The target is a response regulator receiver domain-containing protein from the Terrabacteria group, possibly a single domain of it.

Target sequence: MADVRVLVVDDQEPFRRAIAAVVAETDGFVVVASSPSGEESLLSVARLRPDLVLMDVNLPGIDGIEATRRITLAADPPVVVLLSTYDQDEFDLSGCGAAAYLAKAAFGPDRLAAEWAAATSPPIHPEAPACRTRPPPAPTEARRRRPEC

Starting minibinder sequence: GDEELERIVEEIYEKLERGEPSESYLKKVYEKLLKMYSKDELMERLEKVVKKLSRKYSNAYMIFAEVFYFFENEAQ

Structure prediction before any mutation:
């Protein structure tokens, strides 16, 4: 059985290193590359075709939300999980196509495996990942009665 | 030695995992650790201790990424 091939994206080397260490400690997962930017991640996805992208939200240049949107617009995209230093989600993550987003402080091997399992099972039309979002955003402009899930 | 570092690391873990605000705490801890180790030796030892801690606390790597970020950028 082939391992889940993971691309790690974070502009801060200590976080990139820590995320890679979590992946290495998770049975069935392997890091195939690490990218320091959203721009590099787009190239790496195209070249390496990872199964899973662990994407930091706060990146210089194009941010993780925009990078995720571009990645998930392609046919047959990888699963993308966003990682953030903020629990409240200070950014509007709706509509970007990520399967989940997590606080970095809660990320570890058990959580990685669980999010992968949730993203890849069992529904034929797995709308649930987008609908398992955090509380609705503040009432600035995206506030409609339905969540953007 | 490593026993003292392990105790300090576990204390750091507990404080940060609880979400306590920590910049002044981390600065004081780093200054203490630099009295015990050179900077390069500290980072190497710390990585080994954090790997060991991760077997007990699955999020230890991520908690300590913030510590490494702080040590690498603030106390340079």
């Amino acid at each position: 059985m082939a391992d889940v091939r993971v691309l790690v994206v974070d502009d801060q080397e200590p976080f990139r290193r820590a995320i890679a260490a979590v992946v290495a400690e998770t049975d069935g997962f392997v890091v195939v590359a690490s990218s320091p930017s959203g721009e590099e991640s787009l190239l790496s996805v195209a070249r390496l075709r990872p199964d899973l992208v662990l994407m930091d939200v706060n990146l210089p240049g194009i941010d993780g939300i925009e990078a995720t949107r571009r990645i998930t617009l392609a046919a047959d995209p990888p699963v993308v999980v966003l990682l953030s230093t903020y629990d409240q989600d200070e950014f509007d993550l709706s509509g970007c196509g990520a399967a989940a987003y997590l606080a970095k402080a809660a990320f570890g091997p058990d959580r990685l495996a669980a999010e992968w399992a949730a993203a890849t099972s069992p529904p034929i039309h797995p709308e649930a990942p987008a609908c398992r979002t955090r509380p609705p955003p503040a009432p600035t402009e995206a506030r409609r009665r339905r969540p953007e899930c | 030695g490593d026993e003292e570092l392990e105790r300090i690391v576990e204390e750091i873990y507990e404080k940060l995992e609880r979400g306590e605000p920590s910049e002044s705490y981390l600065k004081k801890v780093y200054e203490k650790l630099l009295k015990m180790y050179s900077k390069d030796e500290l980072m190497e030892r710390l990585e080994k201790v954090v790997k060991k801690l991760s077997r007990k606390y699955s999020n230890a790597y991520m908690i300590f990424a913030e510590v490494f970020y702080f040590f690498e950028n603030e106390a340079q």

All structures and effects on binding described here are computed rather than measured.

The first mutant carries M62E and A65I, and its predicted affinity falls far below that of the parent sequence (the best design so far, here the starting one). In the parent, binder Met62 lies against target Ala18, Ile19, Val22, Lys104 and Phe107, while binder Ala65, also on helix 4, meets target Phe15. The mutant cannot be placed reliably on the target. Burying a carboxylate in a largely nonpolar patch is probably costly, although crowding by isoleucine may contribute.

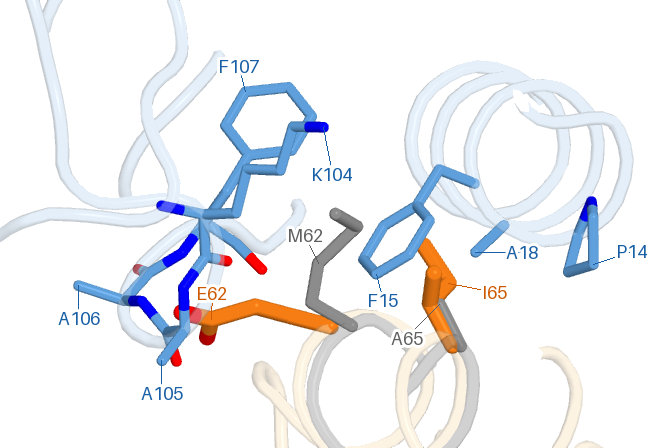
M62E and A65I overlaid on the parent's pose, with old side chains gray, new ones orange and target residues, including Phe15, Ala18 and Phe107, blue. Each close-up shows one of several predicted models, with close polar atoms joined by dashes; the text goes by what most predictions agree on, which may be fewer bonds.

If the binder takes on E47W and A65V, its engagement with the target will likely be impaired. Binder Glu47 on helix 3 gives up its salt bridge to target Arg17, and the tryptophan rests against target Arg17 and Ala18. The valine reaches target Pro14 and Ala18 as well as Phe15. The binder shifts: its Glu44 pairs with target Arg17, its Met62 reaches target Phe15, and its Tyr69 hydrogen-bonds to target Gln12 but leaves Pro14. The added contacts apparently do not compensate for disturbing the original fit.

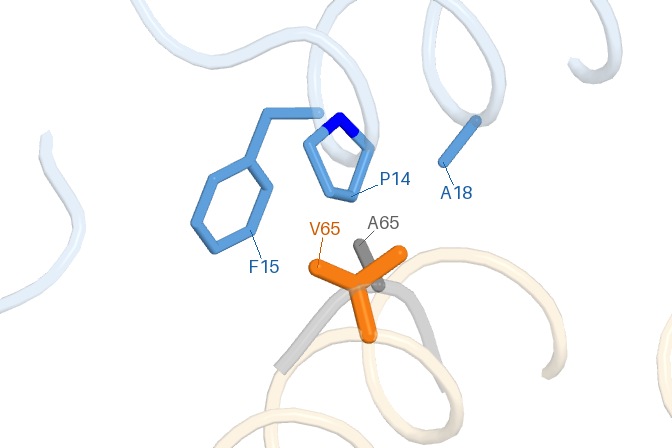
A65V with target Pro14, Phe15 and Ala18.

With E47D and N59L, the binder likely ranks far below the parent sequence. No dependable bound arrangement emerges. Binder Asn59, in a loop, normally hydrogen-bonds to the backbone of target Ala105, which a leucine side chain cannot do. Aspartate keeps the charge at binder position 47 but may be too short to reach target Arg17.

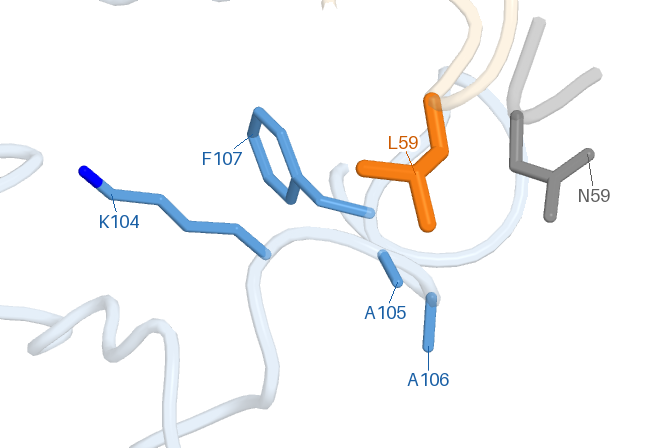
N59L overlaid on the parent's pose, beside target Lys104 to Phe107.

The A65V and Y69V mutant has sharply decreased predicted affinity. Binder Tyr69 covers target Gln12, Pro14 and Phe15 in the parent, a span that valine is unlikely to match, and the mutant's placement is uncertain. The extra bulk at binder position 65, beside the same phenylalanine, may add to the loss.

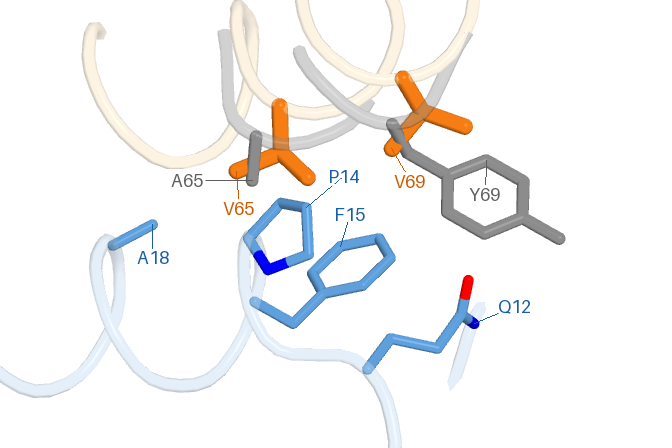
A65V and Y69V with target Gln12, Pro14 and Phe15.

Introducing A65W and E72N will likely impair engagement severely. The complex is poorly defined, plausibly because tryptophan cannot fit where alanine meets target Phe15. Asparagine also removes the charge of binder Glu72, which has mixed effects in the parent: it sits near the like charge of target Glu13 but forms a salt bridge with target Arg17.

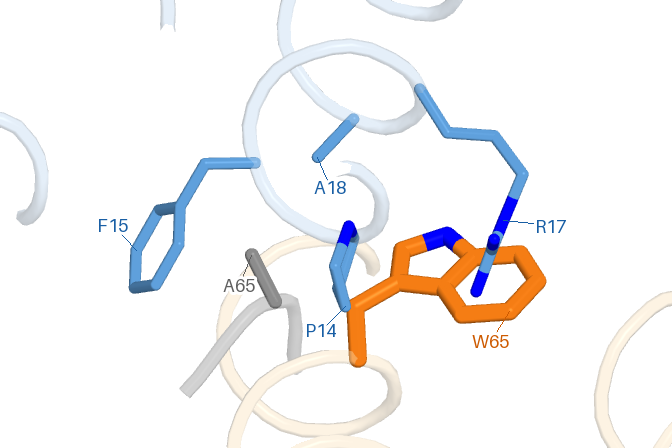
A65W overlaid on the parent's pose, with target Pro14, Phe15, Arg17 and Ala18.

With E47Q and E66L, the binder is expected to fall far behind the parent sequence. Leucine might seem a good partner for target Phe15, which binder Glu66 contacts, yet no convincing complex results. Neutral glutamine cannot keep the salt bridge to target Arg17, so either change could be responsible.

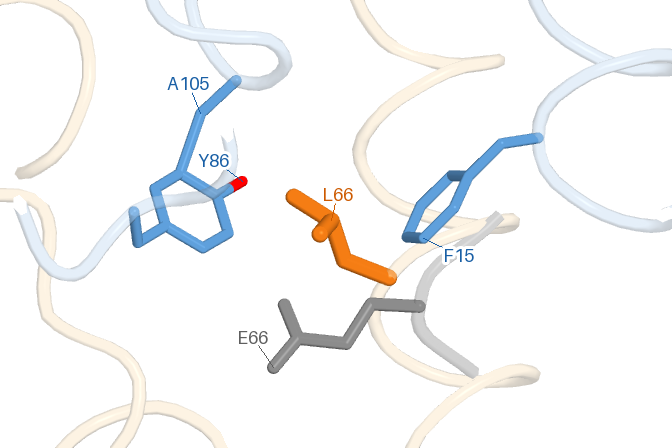
E66L with target Phe15, Tyr86 and Ala105.

The mutant bearing M62G and Y69I shows a large drop in computed affinity. It has no settled position on the target. Glycine removes the side chain that fills the patch around target Ile19 and Val22, and may loosen binder helix 4. Isoleucine replaces the flat ring lying on target Pro14 and Phe15 with a shorter, branched group.

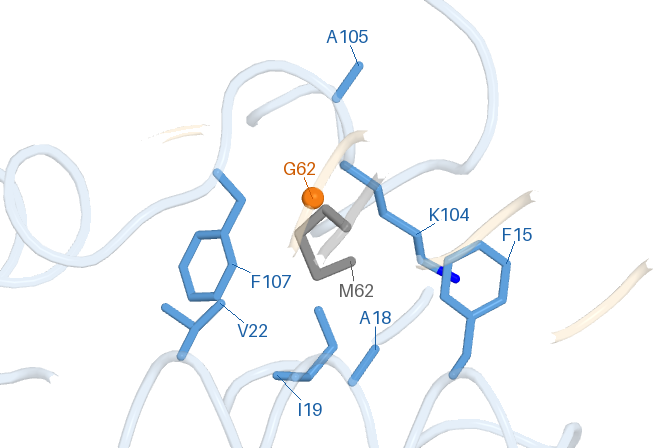
M62G with target residues including Ala18, Ile19, Val22 and Phe107.

If the binder acquires S58M and M62F, engagement is predicted to be greatly weakened. Binder Ser58, in a loop, only grazes target Phe107, Gly108 and Pro109, whereas binder Met62 is closely surrounded. The mutant's binding mode is unresolved. A rigid ring may fit this patch less well than flexible methionine, though the loop change could also matter.

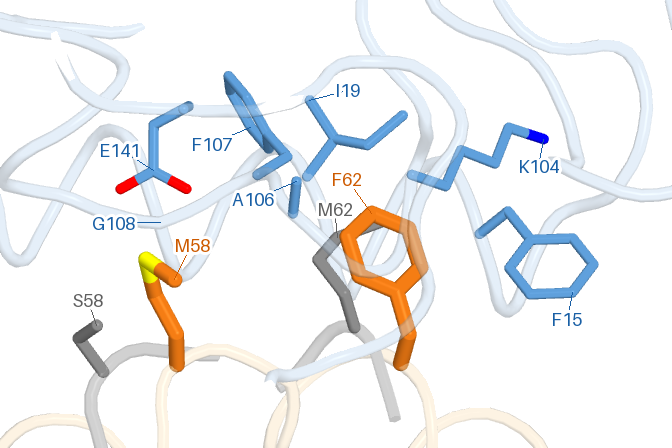
S58M and M62F with target residues including Ile19, Lys104, Phe107 and Gly108.

With Y61F and Y69F, the binder likely ranks far beneath the parent sequence. Binder Tyr61 lies along target Ala21, Val22 and Glu25, and binder Tyr69 reaches target Gln12. Only the hydroxyls are removed, yet the docking becomes unreliable. A polar group may be needed at one or both sites, although neither tyrosine shows a hydrogen bond to the target in the parent.

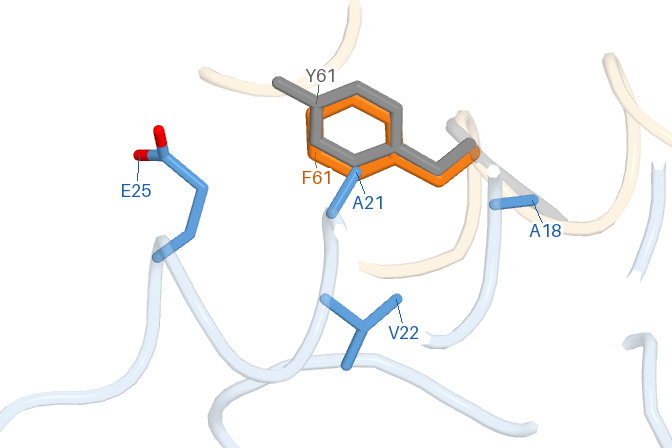
Y61F with target Ala18, Ala21, Val22 and Glu25.

For the S58K and F68S mutant, modelled affinity is greatly decreased. Both original residues are peripheral, with binder Phe68 just brushing target Pro14 and Arg17, so the contacts do not explain why a well-defined complex is lost. The phenylalanine might help support the binder's own fold.

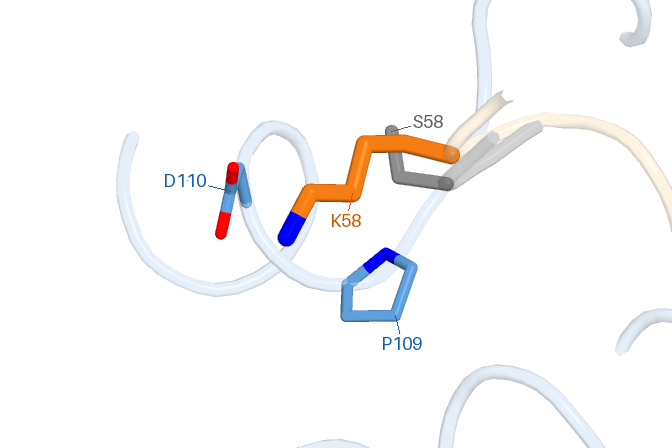
S58K with target Pro109 and Asp110.

Adopting I63V and E66K will likely impair engagement. Binder Ile63 sits against target Ala105, which the shorter valine scarcely reaches. The lysine still contacts target Phe15, and binder Asn59 gains a contact with target Ala106. Looser packing or the charge reversal could account for the decline. The starting design remains the parent sequence.

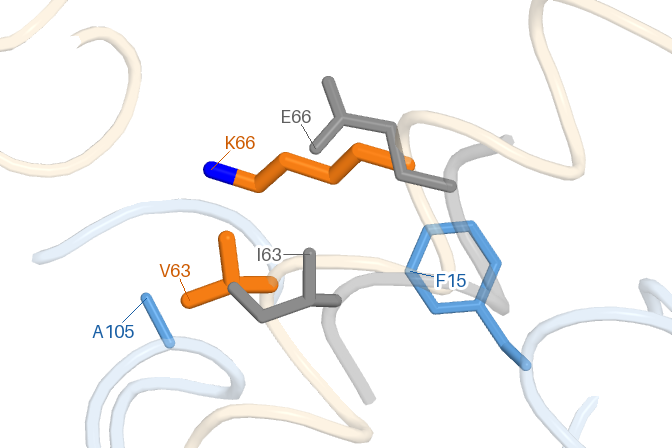
I63V and E66K with target Phe15 and Ala105.

With E17M and Y61H, the binder likely ranks above the parent sequence. Binder His61 retains the tyrosine's contacts with target Ala21, Val22 and Glu25, adds Ala18 and hydrogen-bonds to Glu25. Binder Ser54 also gains a hydrogen bond to that glutamate. A compact polar ring seems to suit this boundary between nonpolar and acidic surface. Binder position 17, on helix 1, has no lasting contact with the target before or after, but an indirect contribution cannot be excluded. Both changes are carried forward.

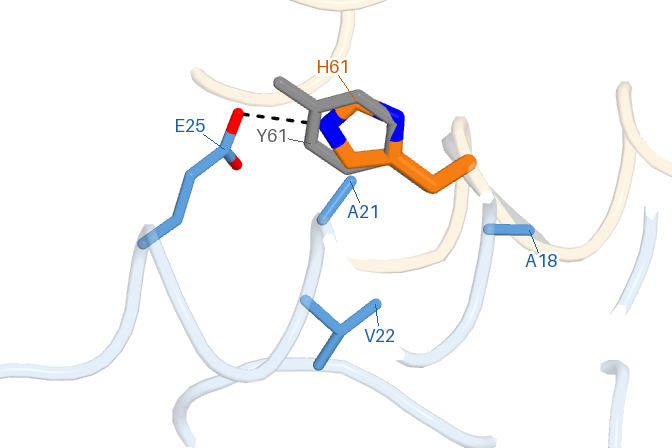
Y61H with target Ala18, Ala21, Val22 and Glu25.

The mutant adding M62I and F68S has much lower predicted affinity than the new parent sequence. Its placement on the target is doubtful. Isoleucine is nonpolar but branches near the backbone, so it may not reach target Ile19, Val22 and Phe107 as methionine does. Losing the ring at binder position 68 may compound this.

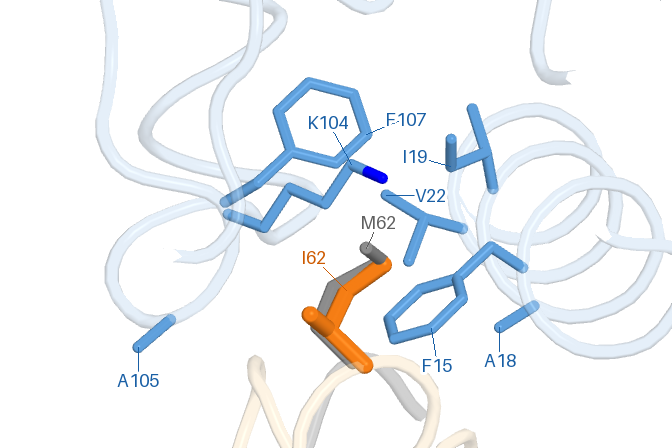
M62I with target residues including Ile19, Val22, Lys104 and Phe107.

If the binder takes on A65I and E66M, engagement is expected to suffer badly. Both positions face target Phe15, and no trustworthy arrangement is found. Greater hydrophobicity is apparently not enough here, perhaps because isoleucine prevents the close approach that alanine allows.

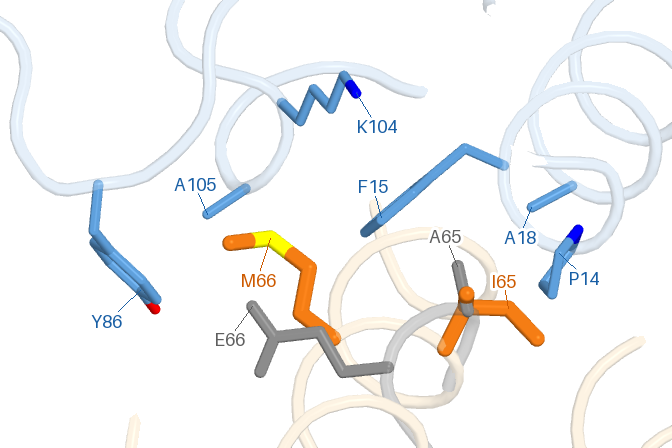
A65I and E66M with target residues including Pro14, Phe15 and Ala18.

With V9A and M43I, the binder is predicted to outrank the parent sequence. Neither binder position 9 on helix 1 nor position 43 on helix 3 contacts the target consistently, before or after, so the interface offers no explanation. An effect on the packing of the binder's own helices is possible. Both changes join the parent sequence.

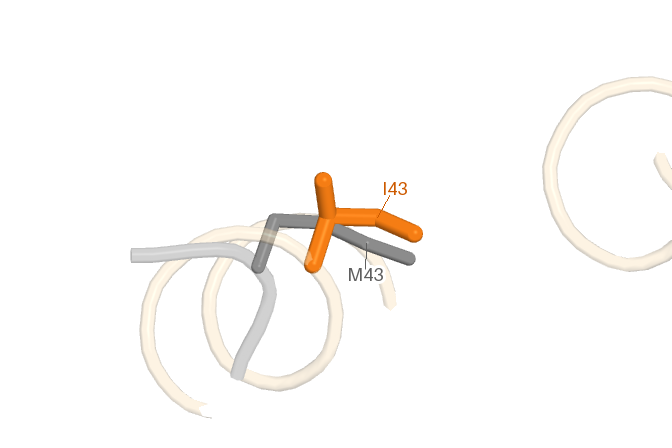
M43I, with no target residue near enough to be shown.

The L16M and D40E mutant roughly matches the parent sequence in predicted affinity. These conservative changes, on binder helices 1 and 3, involve no persistent target contact in either form. They are not retained.

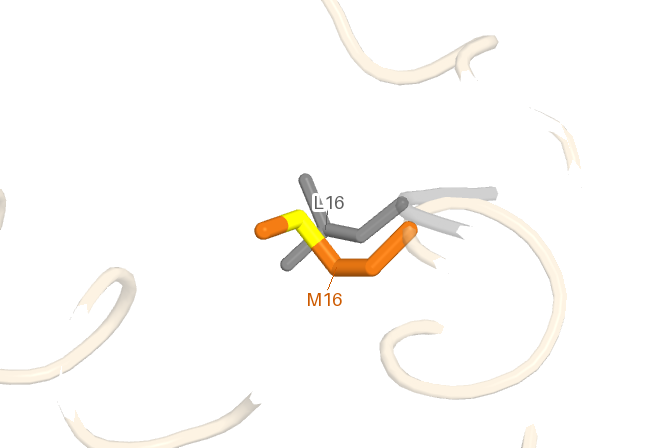
L16M, with no target residue in range.

Adding M62I and F68D will likely impair engagement greatly. Binder Ile62 keeps target Ala18 and Lys104 but loses Ile19, Val22 and Phe107, supporting the idea that methionine's reach matters. Binder Asp68, like the phenylalanine, only skims target Pro14 and Arg17. Binder Ala65 gains target Pro14, but binder Glu47, Ile63 and Tyr69 lose their interactions with target Arg17, Ala105 and Phe15, respectively. The disruption thus extends well beyond the changed residues.

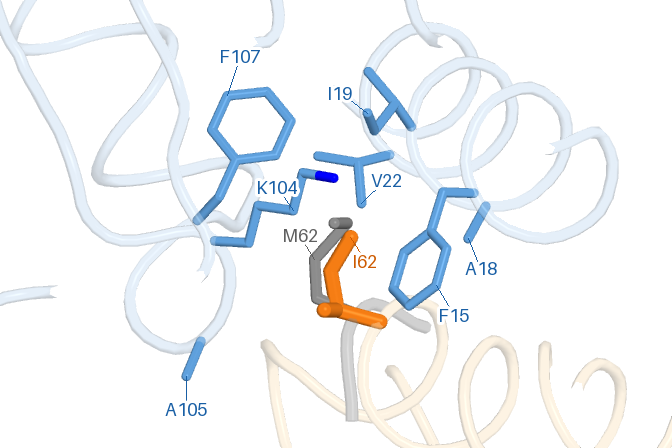
M62I with target residues including Ala18, Ile19, Val22 and Lys104.

With E47Y and A65I, the binder likely ranks far below the parent sequence. No clear binding mode remains. Tyrosine cannot supply the charge that pairs with target Arg17, and isoleucine may again crowd target Phe15. Every mutant that enlarges binder Ala65 fares worse, though always alongside a second change.

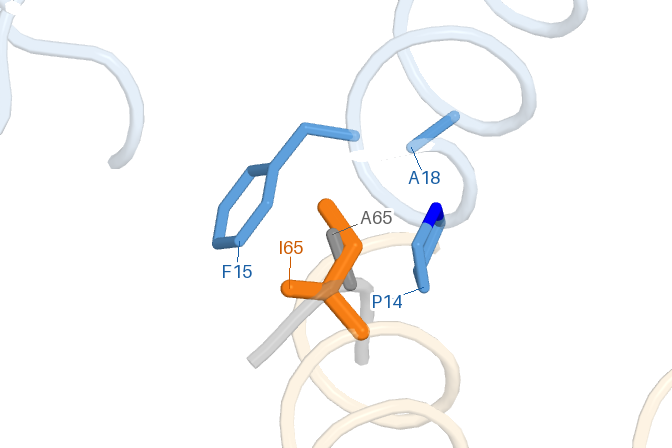
A65I overlaid on the parent's pose, with target Pro14, Phe15 and Ala18.

The E44R and F68I mutant has about the same computed affinity as the parent sequence. Binder position 44, on helix 3, makes no stable target contact with either charge. Binder Ile68 settles against target Pro14 while binder Tyr69 loses that contact, which may amount to an even trade. Neither change is kept.

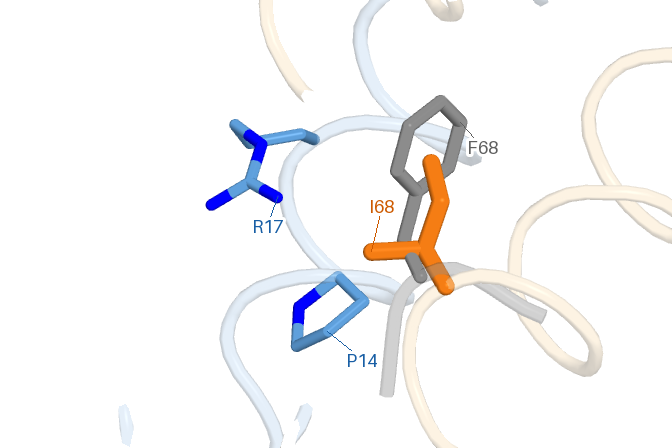
F68I with target Pro14 and Arg17.

The best design overall carries V9A, E17M, M43I and Y61H. It is predicted to rank far above the starting design, and its interface is modelled with confidence.

Final sequence: GDEELERIAEEIYEKLMRGEPSESYLKKVYEKLLKMYSKDELIERLEKVVKKLSRKYSNAHMIFAEVFYFFENEAQ

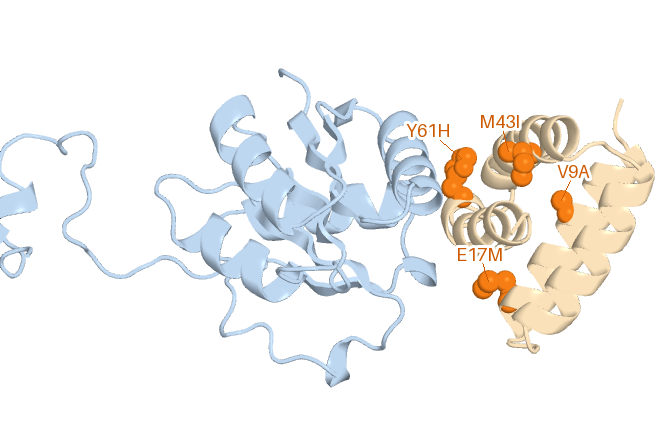
The final complex, with the target pale blue, the binder pale orange and the side chains changed from the start as orange spheres.

The predictions favor a binder that presents helix 4 to the target with closely fitted side chains. At its center, long, flexible Met62 spans target Ala18, Ile19, Val22, Lys104 and Phe107. On the same helix, small Ala65 meets target Phe15, Ile63 meets target Ala105, and Tyr69 covers target Gln12, Pro14 and Phe15. Polar interactions surround this core: binder Glu47 and Glu72 pair with target Arg17, binder His61 and Ser54 hydrogen-bond to target Glu25, and binder Asn59 hydrogen-bonds to the backbone of target Ala105. Away from the interface, binder Ala9 and Ile43 are favored together.

In the binder, the predictions disfavor enlarging Ala65, replacing Met62 or Tyr69 even with other hydrophobic residues, disturbing the polar anchors, and placing serine or aspartate at position 68, where isoleucine appears tolerated. Because every mutant pairs two changes, each preference at a single position remains an inference.